The target is an iron-binding, CDGSH-type zinc finger domain-containing protein from Actinomycetes; the sequence used may represent one domain of it. Its site combines a hydrophobic patch on strands, several loops and a short helix. The binder is a 94-residue helical minibinder.

Target sequence: MSASDSPAPVTIVACPDGPLLVRGPAQIVDAEGKPVHRSRRTVALCRCGVSTIKPYCDGTHKLVGFRTDPQPEPQSRPQPQPQPEV

Starting binder: GPPPLFSPAESKRRLLKLLTELRIEVDKAAKTGDKLEATVVYAEFMATLDQGEEKIIRALQKKGDELRKALSAPVFDAKEAKRIIKDIRKEVLQ

The predicted pose of the binder on its target:
């Protein structure tokens, strides 16, 4: 338990097209359950899979065009217009 | 939806503090050759920025990418990184 009876909340923001921004006292552990070094009250965790400093974000999500909404299908034939529905 | 982490004024203060901390980590990286902590602070800064006001986000896209390139470059140019940080700070301050 933290030293306070009213612990500060942990906020995790799922940044659109970006990392999980974690603020507050949460322990980050690796797959073996060992603590990952955390020196900051707010950290950005990689979601795109290509950071060079995982689990932390290094900004490469912008470089690779990472999206958190459904991706368009791989290169499909351009349609002249979205059809009204048939 | 999730509440904003901070008011606009508090977000600005957070950004300025992060830029100061980033410069400190850049200075350390220049001495040690280890850019890990600078990159961690950079990512926190960019994520915090991206939650802020659209005008400042748009204004800093190019400089944010330049800073990412400087931090990821095979040969770390700390002077360049600090120049970019200074330019970003000026933009945040207006």

The binder's second helix initially lies across the site, reaching target Ser39 and Arg40, the loop from Ile53 to Gly59, strand residue Leu21 and helical Lys62. The first and third helices and the N-terminal loop add further contacts.

All structures and binding effects described here are predicted by computation, not measured in the laboratory. Each step makes substitutions in the best design so far, and they are carried forward only if the variant ranks better. Residues belong to the binder unless labeled as the target's.

## Step 1: Leu5→Ala and Met46→Arg

Leu5, in the N-terminal loop, rests against target Val13, while Met46, in the second helix, grazes target Lys62. The variant ranks worse. Ala5 has no lasting target contact, and Arg46 lies against the positively charged lysine. Lost hydrophobic packing and charge repulsion are both plausible costs.

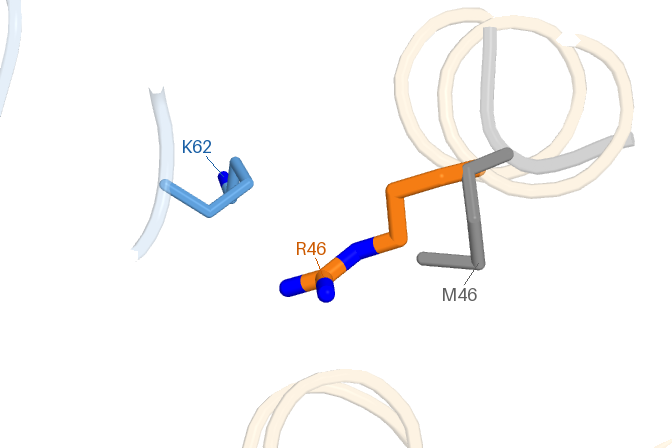
Met46→Arg near target Lys62, with the old side chain in gray, the new one in orange and target residues in blue. The close-ups each come from a single predicted structure, whose polar contacts are dashed; the text follows the consensus of the predictions, so the two can differ.

## Step 2: Glu37→Tyr and Val41→Thr

In the second helix, Glu37 hydrogen-bonds to target Ser39 and Val41 sits against target Arg40. Replacing both is predicted to destabilize the complex severely, and no reliable binding mode emerges. A bulky ring may be a poor replacement for the carboxylate at this polar loop, although threonine could also contribute.

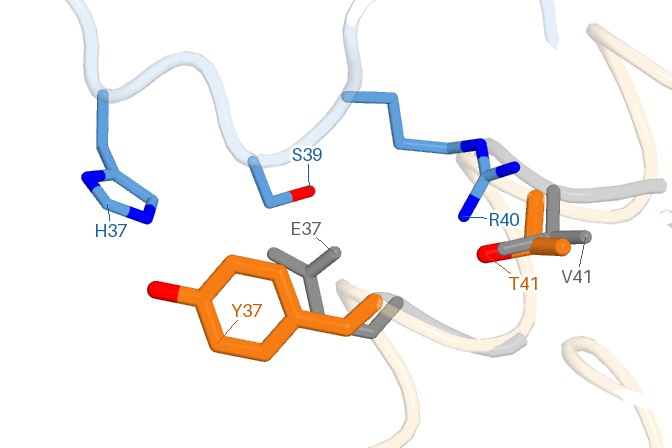
Glu37→Tyr and Val41→Thr beside target His37, Ser39 and Arg40.

## Step 3: Val41→Met, Tyr42→Ile and Ala43→Asp

These consecutive residues contact target Arg40, Asp58 and Cys57, respectively. The variant ranks far worse and cannot be placed on the target with confidence. Asp43 is a likely culprit, since it would put a charge in a tight spot near target Asp58, but its effect is not isolated.

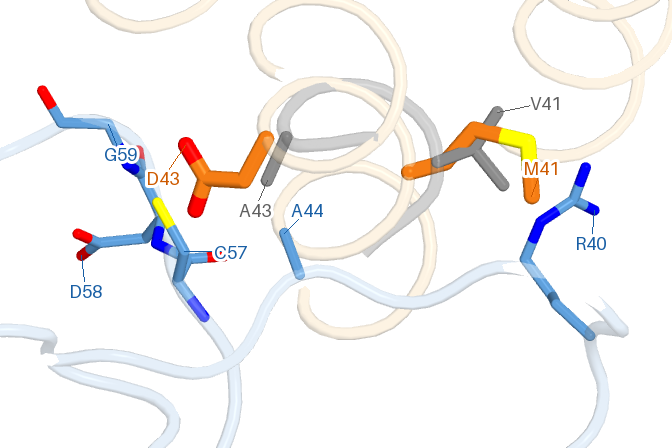
Ala43→Asp and Val41→Met, laid onto the earlier design's pose, with target Arg40, Ala44, Cys57, Asp58 and Gly59.

## Step 4: Arg14→Phe and Glu21→Arg

In the first helix, Arg14 lies near the like-charged target Arg23, and Glu21 forms a salt bridge with target Arg40. The ranking is essentially unchanged, so the starting design stays. Phe14 makes no steady contact, and Arg21 now faces another arginine. Either the salt bridge matters little, or relieving one repulsion offsets creating another.

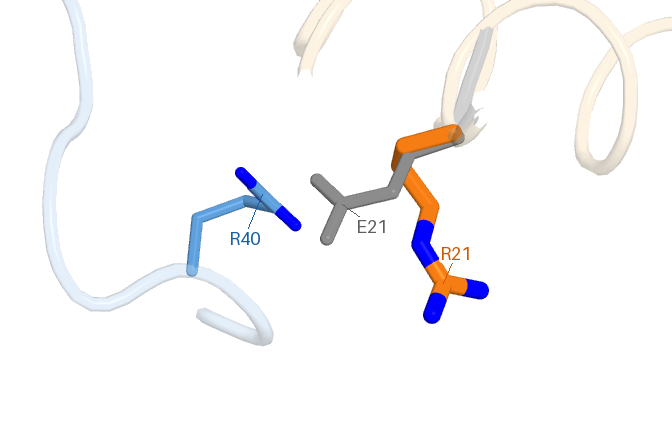
Glu21→Arg near target Arg40.

## Step 5: Val40→Leu, Val41→Ala and Met46→Asp

Val40 contacts target Tyr56, Val41 contacts target Arg40, and Met46 brushes target Lys62. Together the substitutions are expected to enhance affinity, and this variant becomes the best design so far.

Leu40 keeps the tyrosine contact, Ala41 only skims the arginine, and Asp46 forms a salt bridge with the lysine. Glu37 also gains a hydrogen bond to target His37. Charge complementarity at position 46 would fit both this result and step 1, though leucine and alanine may share the credit, as both favor helices more than valine does.

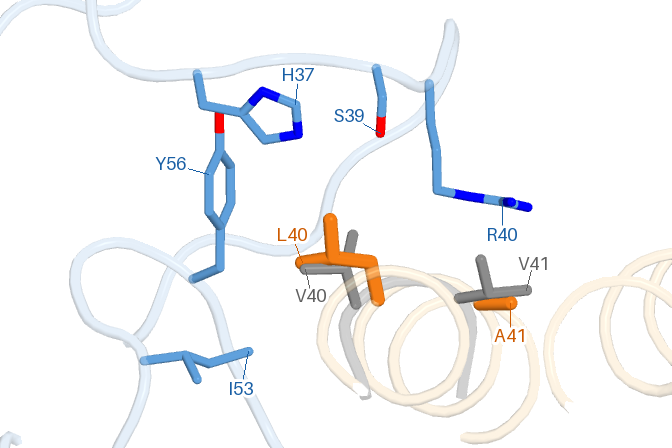
Val40→Leu and Val41→Ala with target His37, Ser39, Arg40, Ile53 and Tyr56.

## Step 6: Glu44→Tyr and Asp65→Arg

Glu44, midway along the second helix, pairs with target Arg40 and lies against target Thr42. Asp65, in the third helix, has no steady contact. A large drop in affinity is predicted. Tyr44 retains the threonine contact but loses the salt bridge, and Arg65 stays off the target. Glu37 now pairs with target Arg40, apparently without making up for the loss.

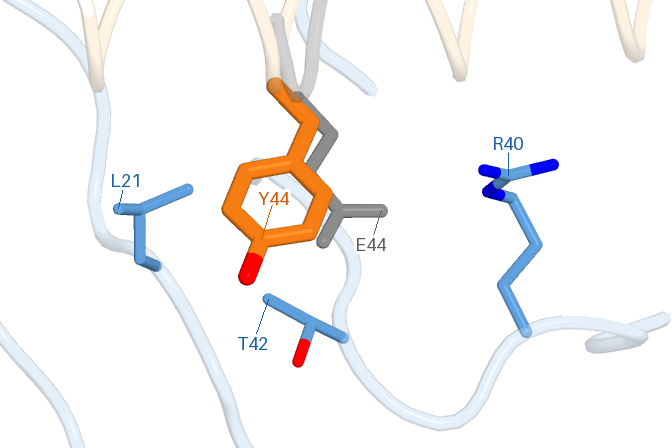
Glu44→Tyr with target Leu21, Arg40 and Thr42.

## Step 7: Glu44→Met and Asp65→Glu

Here Glu44, the partner of target Arg40 and Thr42, becomes a neutral residue of similar length, while the non-contacting Asp65 keeps its charge. This variant ranks far worse, with no dependable pose. Because the substitution at 65 is conservative, the result strengthens the inference that position 44 needs its carboxylate.

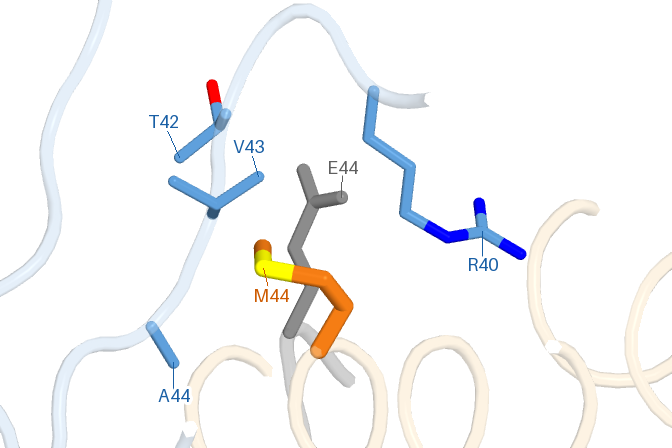
Glu44→Met with target Arg40, Thr42, Val43 and Ala44.

## Step 8: Gln51→Leu and Glu54→Tyr

Gln51, late in the second helix, lightly touches target Val13, Cys15 and Leu21. Glu54, in the following loop, has no regular partner. The pair is predicted to stabilize the complex and is carried forward.

Leu51 settles against target Val13 and Cys15, Phe6 gains contact with target Arg23, and Tyr54 remains off the interface. The likeliest explanation is that leucine covers the nonpolar strand surface better than a polar amide does, although an indirect role for Tyr54 remains possible.

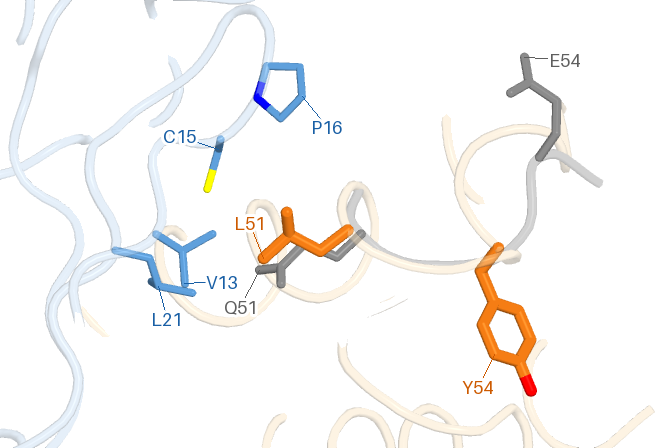
Gln51→Leu and Glu54→Tyr with target Val13, Cys15, Pro16 and Leu21.

## Step 9: Glu37→Asp and Ile57→Lys

Glu37 hydrogen-bonds to target His37 and Ser39, whereas Ile57, in the third helix, makes no steady contact. The variant ranks better and becomes the best design so far.

Asp37 preserves both hydrogen bonds, and Lys57 has no target partner. Packing increases between Leu36 and target His37, Ala41 and target Arg40, and Arg68 and target Leu63. Asp46 packs less against target Lys62 but keeps its salt bridge. The shorter acid may let the helix sit closer to the target loop, though the substitutions are not tested separately.

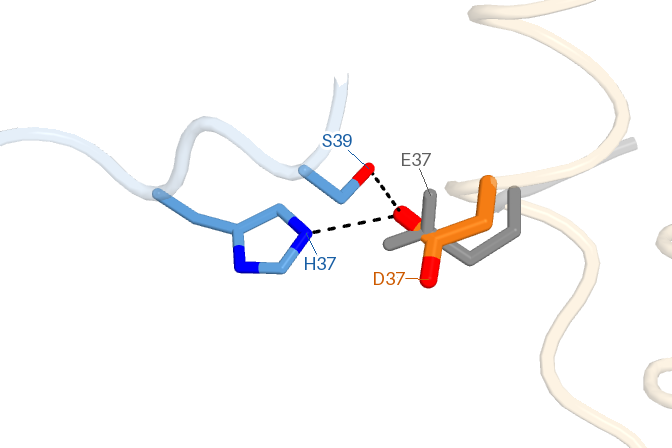
Glu37→Asp beside target His37 and Ser39.

## Step 10: Glu44→Lys and Leu51→Lys

Glu44 forms its salt bridge with target Arg40, and Leu51 covers target Val13 and Cys15. The two lysines are expected to reduce affinity sharply, and the binder's placement becomes uncertain. Either could be responsible: one would face a positive charge, and the other would bring a charge onto a hydrophobic patch.

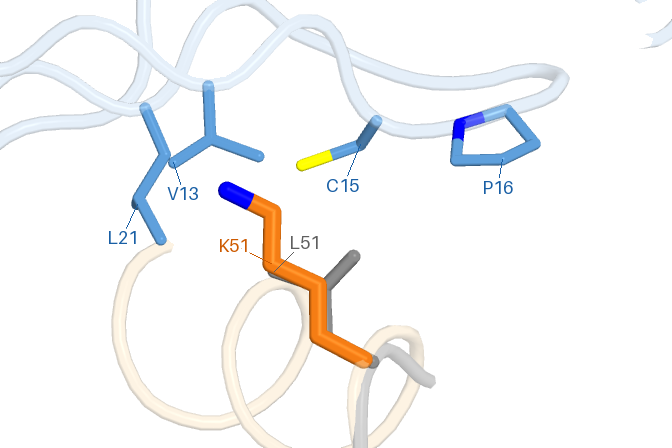
Leu51→Lys, laid onto the earlier design's pose, with target Val13, Cys15, Pro16 and Leu21.

## Step 11: Asp37→Glu and Tyr42→Ile

Asp37 bonds to target His37 and Ser39, while Tyr42 now only grazes target Asp58 and Gly59. The result ranks far worse. Glu37 keeps just the serine bond, Ile42 has no lasting contact, and Leu36 and Ala41 lose the packing gained in step 9. Since glutamate served in earlier designs, the size of the drop suggests that Tyr42 matters more than its light contacts indicate.

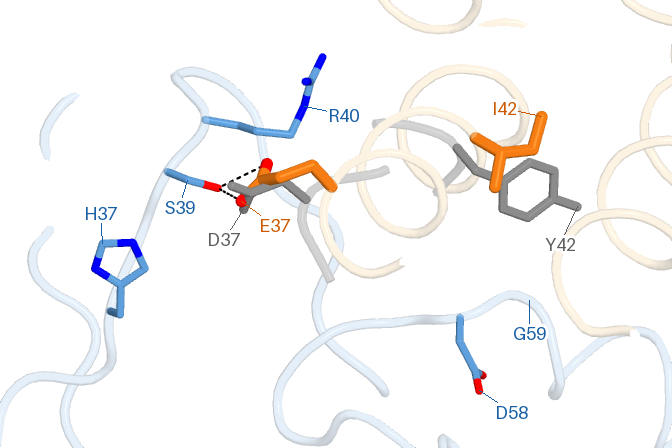
Asp37→Glu and Tyr42→Ile with target His37, Ser39, Arg40, Asp58 and Gly59.

## Step 12: Glu21→Met, Leu40→Val and Ala43→Leu

The original residues meet target Arg40, Tyr56 and Cys57, respectively. Strong destabilization is predicted, and no trustworthy pose is found. Valine occupies position 40 in the starting design, and Glu21 is replaced with little net effect in step 4. Suspicion therefore falls mainly on Leu43, which may not fit the space alanine fills.

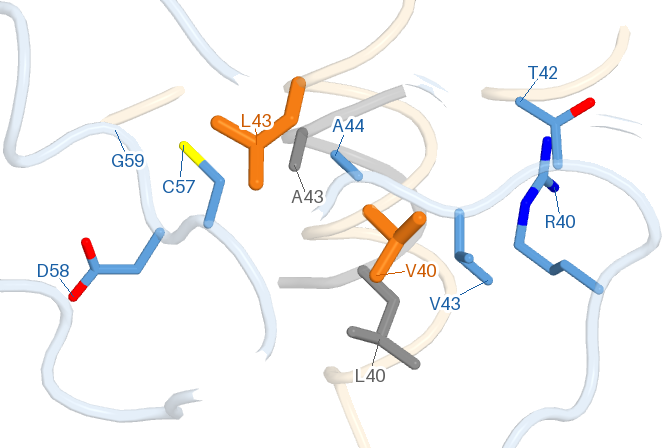
Leu40→Val and Ala43→Leu with target Arg40, Thr42, Val43, Ala44, Cys57, Asp58 and Gly59.

## Step 13: Glu21→Phe and Ala47→Glu

Glu21 pairs with target Arg40, and Ala47, in the second helix, rests on target Leu21. Affinity is expected to fall substantially. Phe21 hardly reaches the arginine. Glu47 contacts target Cys15, Pro19 and Leu21 and hydrogen-bonds to target His61, while Ala41 loses target Arg40 and Leu51 loses target Val13. Burying a larger, charged side chain in mostly nonpolar surroundings probably costs more than its new contacts return.

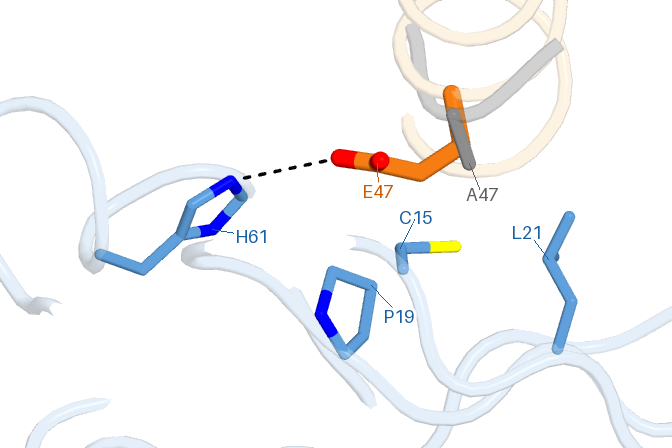
Ala47→Glu among target Cys15, Pro19, Leu21 and His61.

## Step 14: Leu40→Phe and Arg68→His

Leu40 lies against target Tyr56, and Arg68, in the third helix, against target Gly59 and Leu63. The variant ranks much worse. Phe40 touches target His37, Arg40, Ile53 and Tyr56, and His68 keeps both contacts while adding a hydrogen bond to the backbone of target Asp58. These gains do not explain the outcome, but Leu36 and Ala41 lose packing, so the ring may wedge the helix away from the loop.

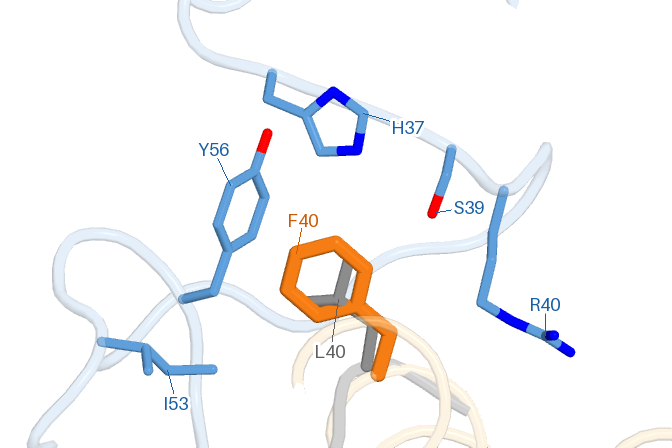
Leu40→Phe among target His37, Ser39, Arg40, Ile53 and Tyr56.

## Step 15: Asp37→Glu and Leu40→Glu

Asp37 holds target His37 and Ser39 through hydrogen bonds, and Leu40 contacts target Tyr56. Reduced affinity is predicted. Glu37 makes only glancing contact with its partners, while Glu40 bonds to target Ser39 instead of packing on the tyrosine. Leu36 and Ala41 again lose packing. This arrangement seems a poor trade for a short acid beside a hydrophobic residue.

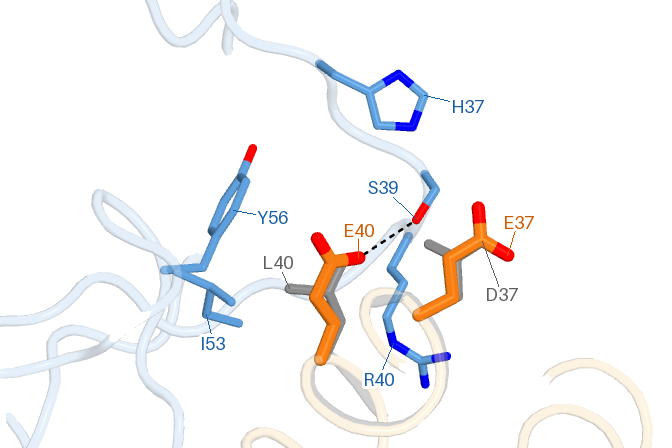
Leu40→Glu and Asp37→Glu with target His37, Ser39, Arg40, Ile53 and Tyr56.

## Step 16: Ala30→Arg, Ala70→Val and Ser72→Ala

Ala30 lies in the first helix and the other two in the third, none in steady contact with the target. The variant ranks about the same and is not carried forward. The new side chains also stay clear of the target, which probably explains their tolerance.

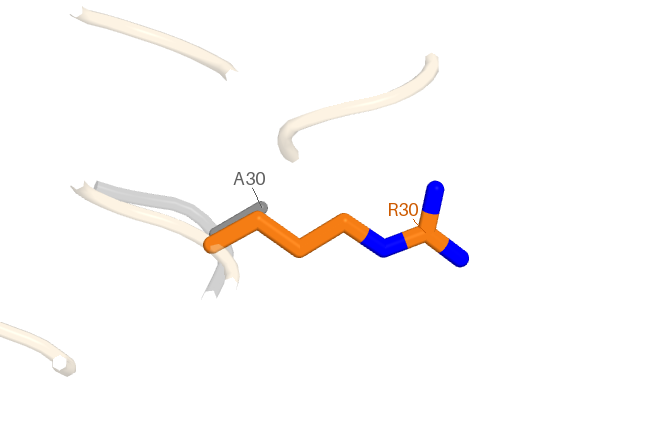
Ala30→Arg, with no target residue close enough to be drawn.

## Step 17: Ala43→Leu and Arg68→Leu

Ala43 sits on target Cys57, and Arg68 spans target Gly59 and Leu63. The substitutions are predicted to destabilize the complex greatly. Leu43 touches target Cys57 and Asp58, while Leu68 retains only the glycine. Asp65 gains a salt bridge to target Lys62 as Asp50 loses its own, and Leu51 loses target Val13. Extra bulk at 43 may displace the helix, although removing Arg68 could also contribute.

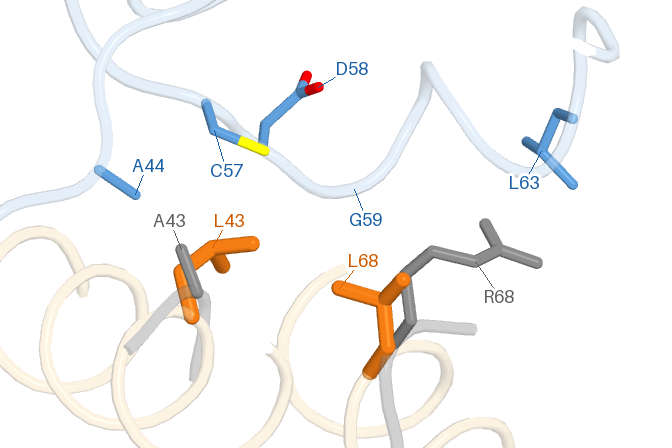
Ala43→Leu and Arg68→Leu with target Ala44, Cys57, Asp58, Gly59 and Leu63.

## The final design and the target's preferences

The best design overall comes from step 9. It ranks far better than the start, and its interface is predicted with confidence. It carries Glu37→Asp, Val40→Leu, Val41→Ala, Met46→Asp, Gln51→Leu, Glu54→Tyr and Ile57→Lys.

Final binder: GPPPLFSPAESKRRLLKLLTELRIEVDKAAKTGDKLDATLAYAEFDATLDLGEYKIKRALQKKGDELRKALSAPVFDAKEAKRIIKDIRKEVLQ

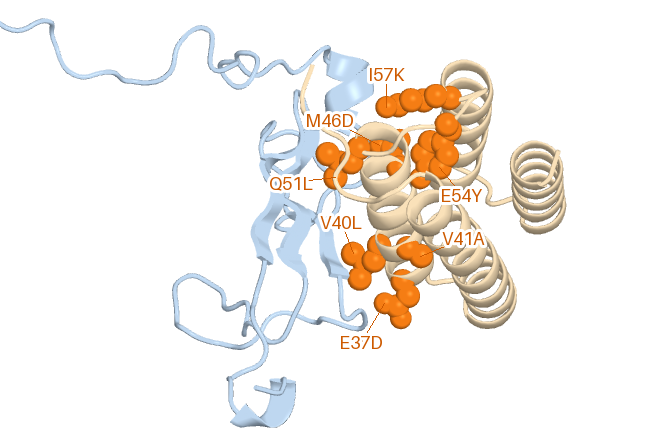
The whole final complex, with the target in pale blue, the binder in pale orange and side chains that differ from the start as orange spheres.

The predictions favor a closely seated second helix with acids at the site's polar edges: Glu44 for target Arg40, Asp46 and Asp50 for target Lys62, and the short Asp37 for target His37 and Ser39. Glu44 appears especially important, whereas Glu21 seems more negotiable.

Among these acids, the predictions favor moderate hydrophobic side chains, with Leu40 on target Tyr56 and Leu51 on target Val13 and Cys15, and small ones where space looks tight, with Ala43 on target Cys57 and Ala47 on target Leu21. Leu36 and Thr39 cover target Ile53 and are untested. Tyr42 and Arg68 seem worth retaining, though neither is changed alone.

The patterns to avoid, all inferred from combined substitutions, are loss of the acid at 44, positive charge at 46, bulk or charge at 43 and 47, aromatic rings at 37 and 40, and charge at 40 or 51. Extra contacts from a larger side chain do not improve the predicted complex here when neighboring residues lose theirs.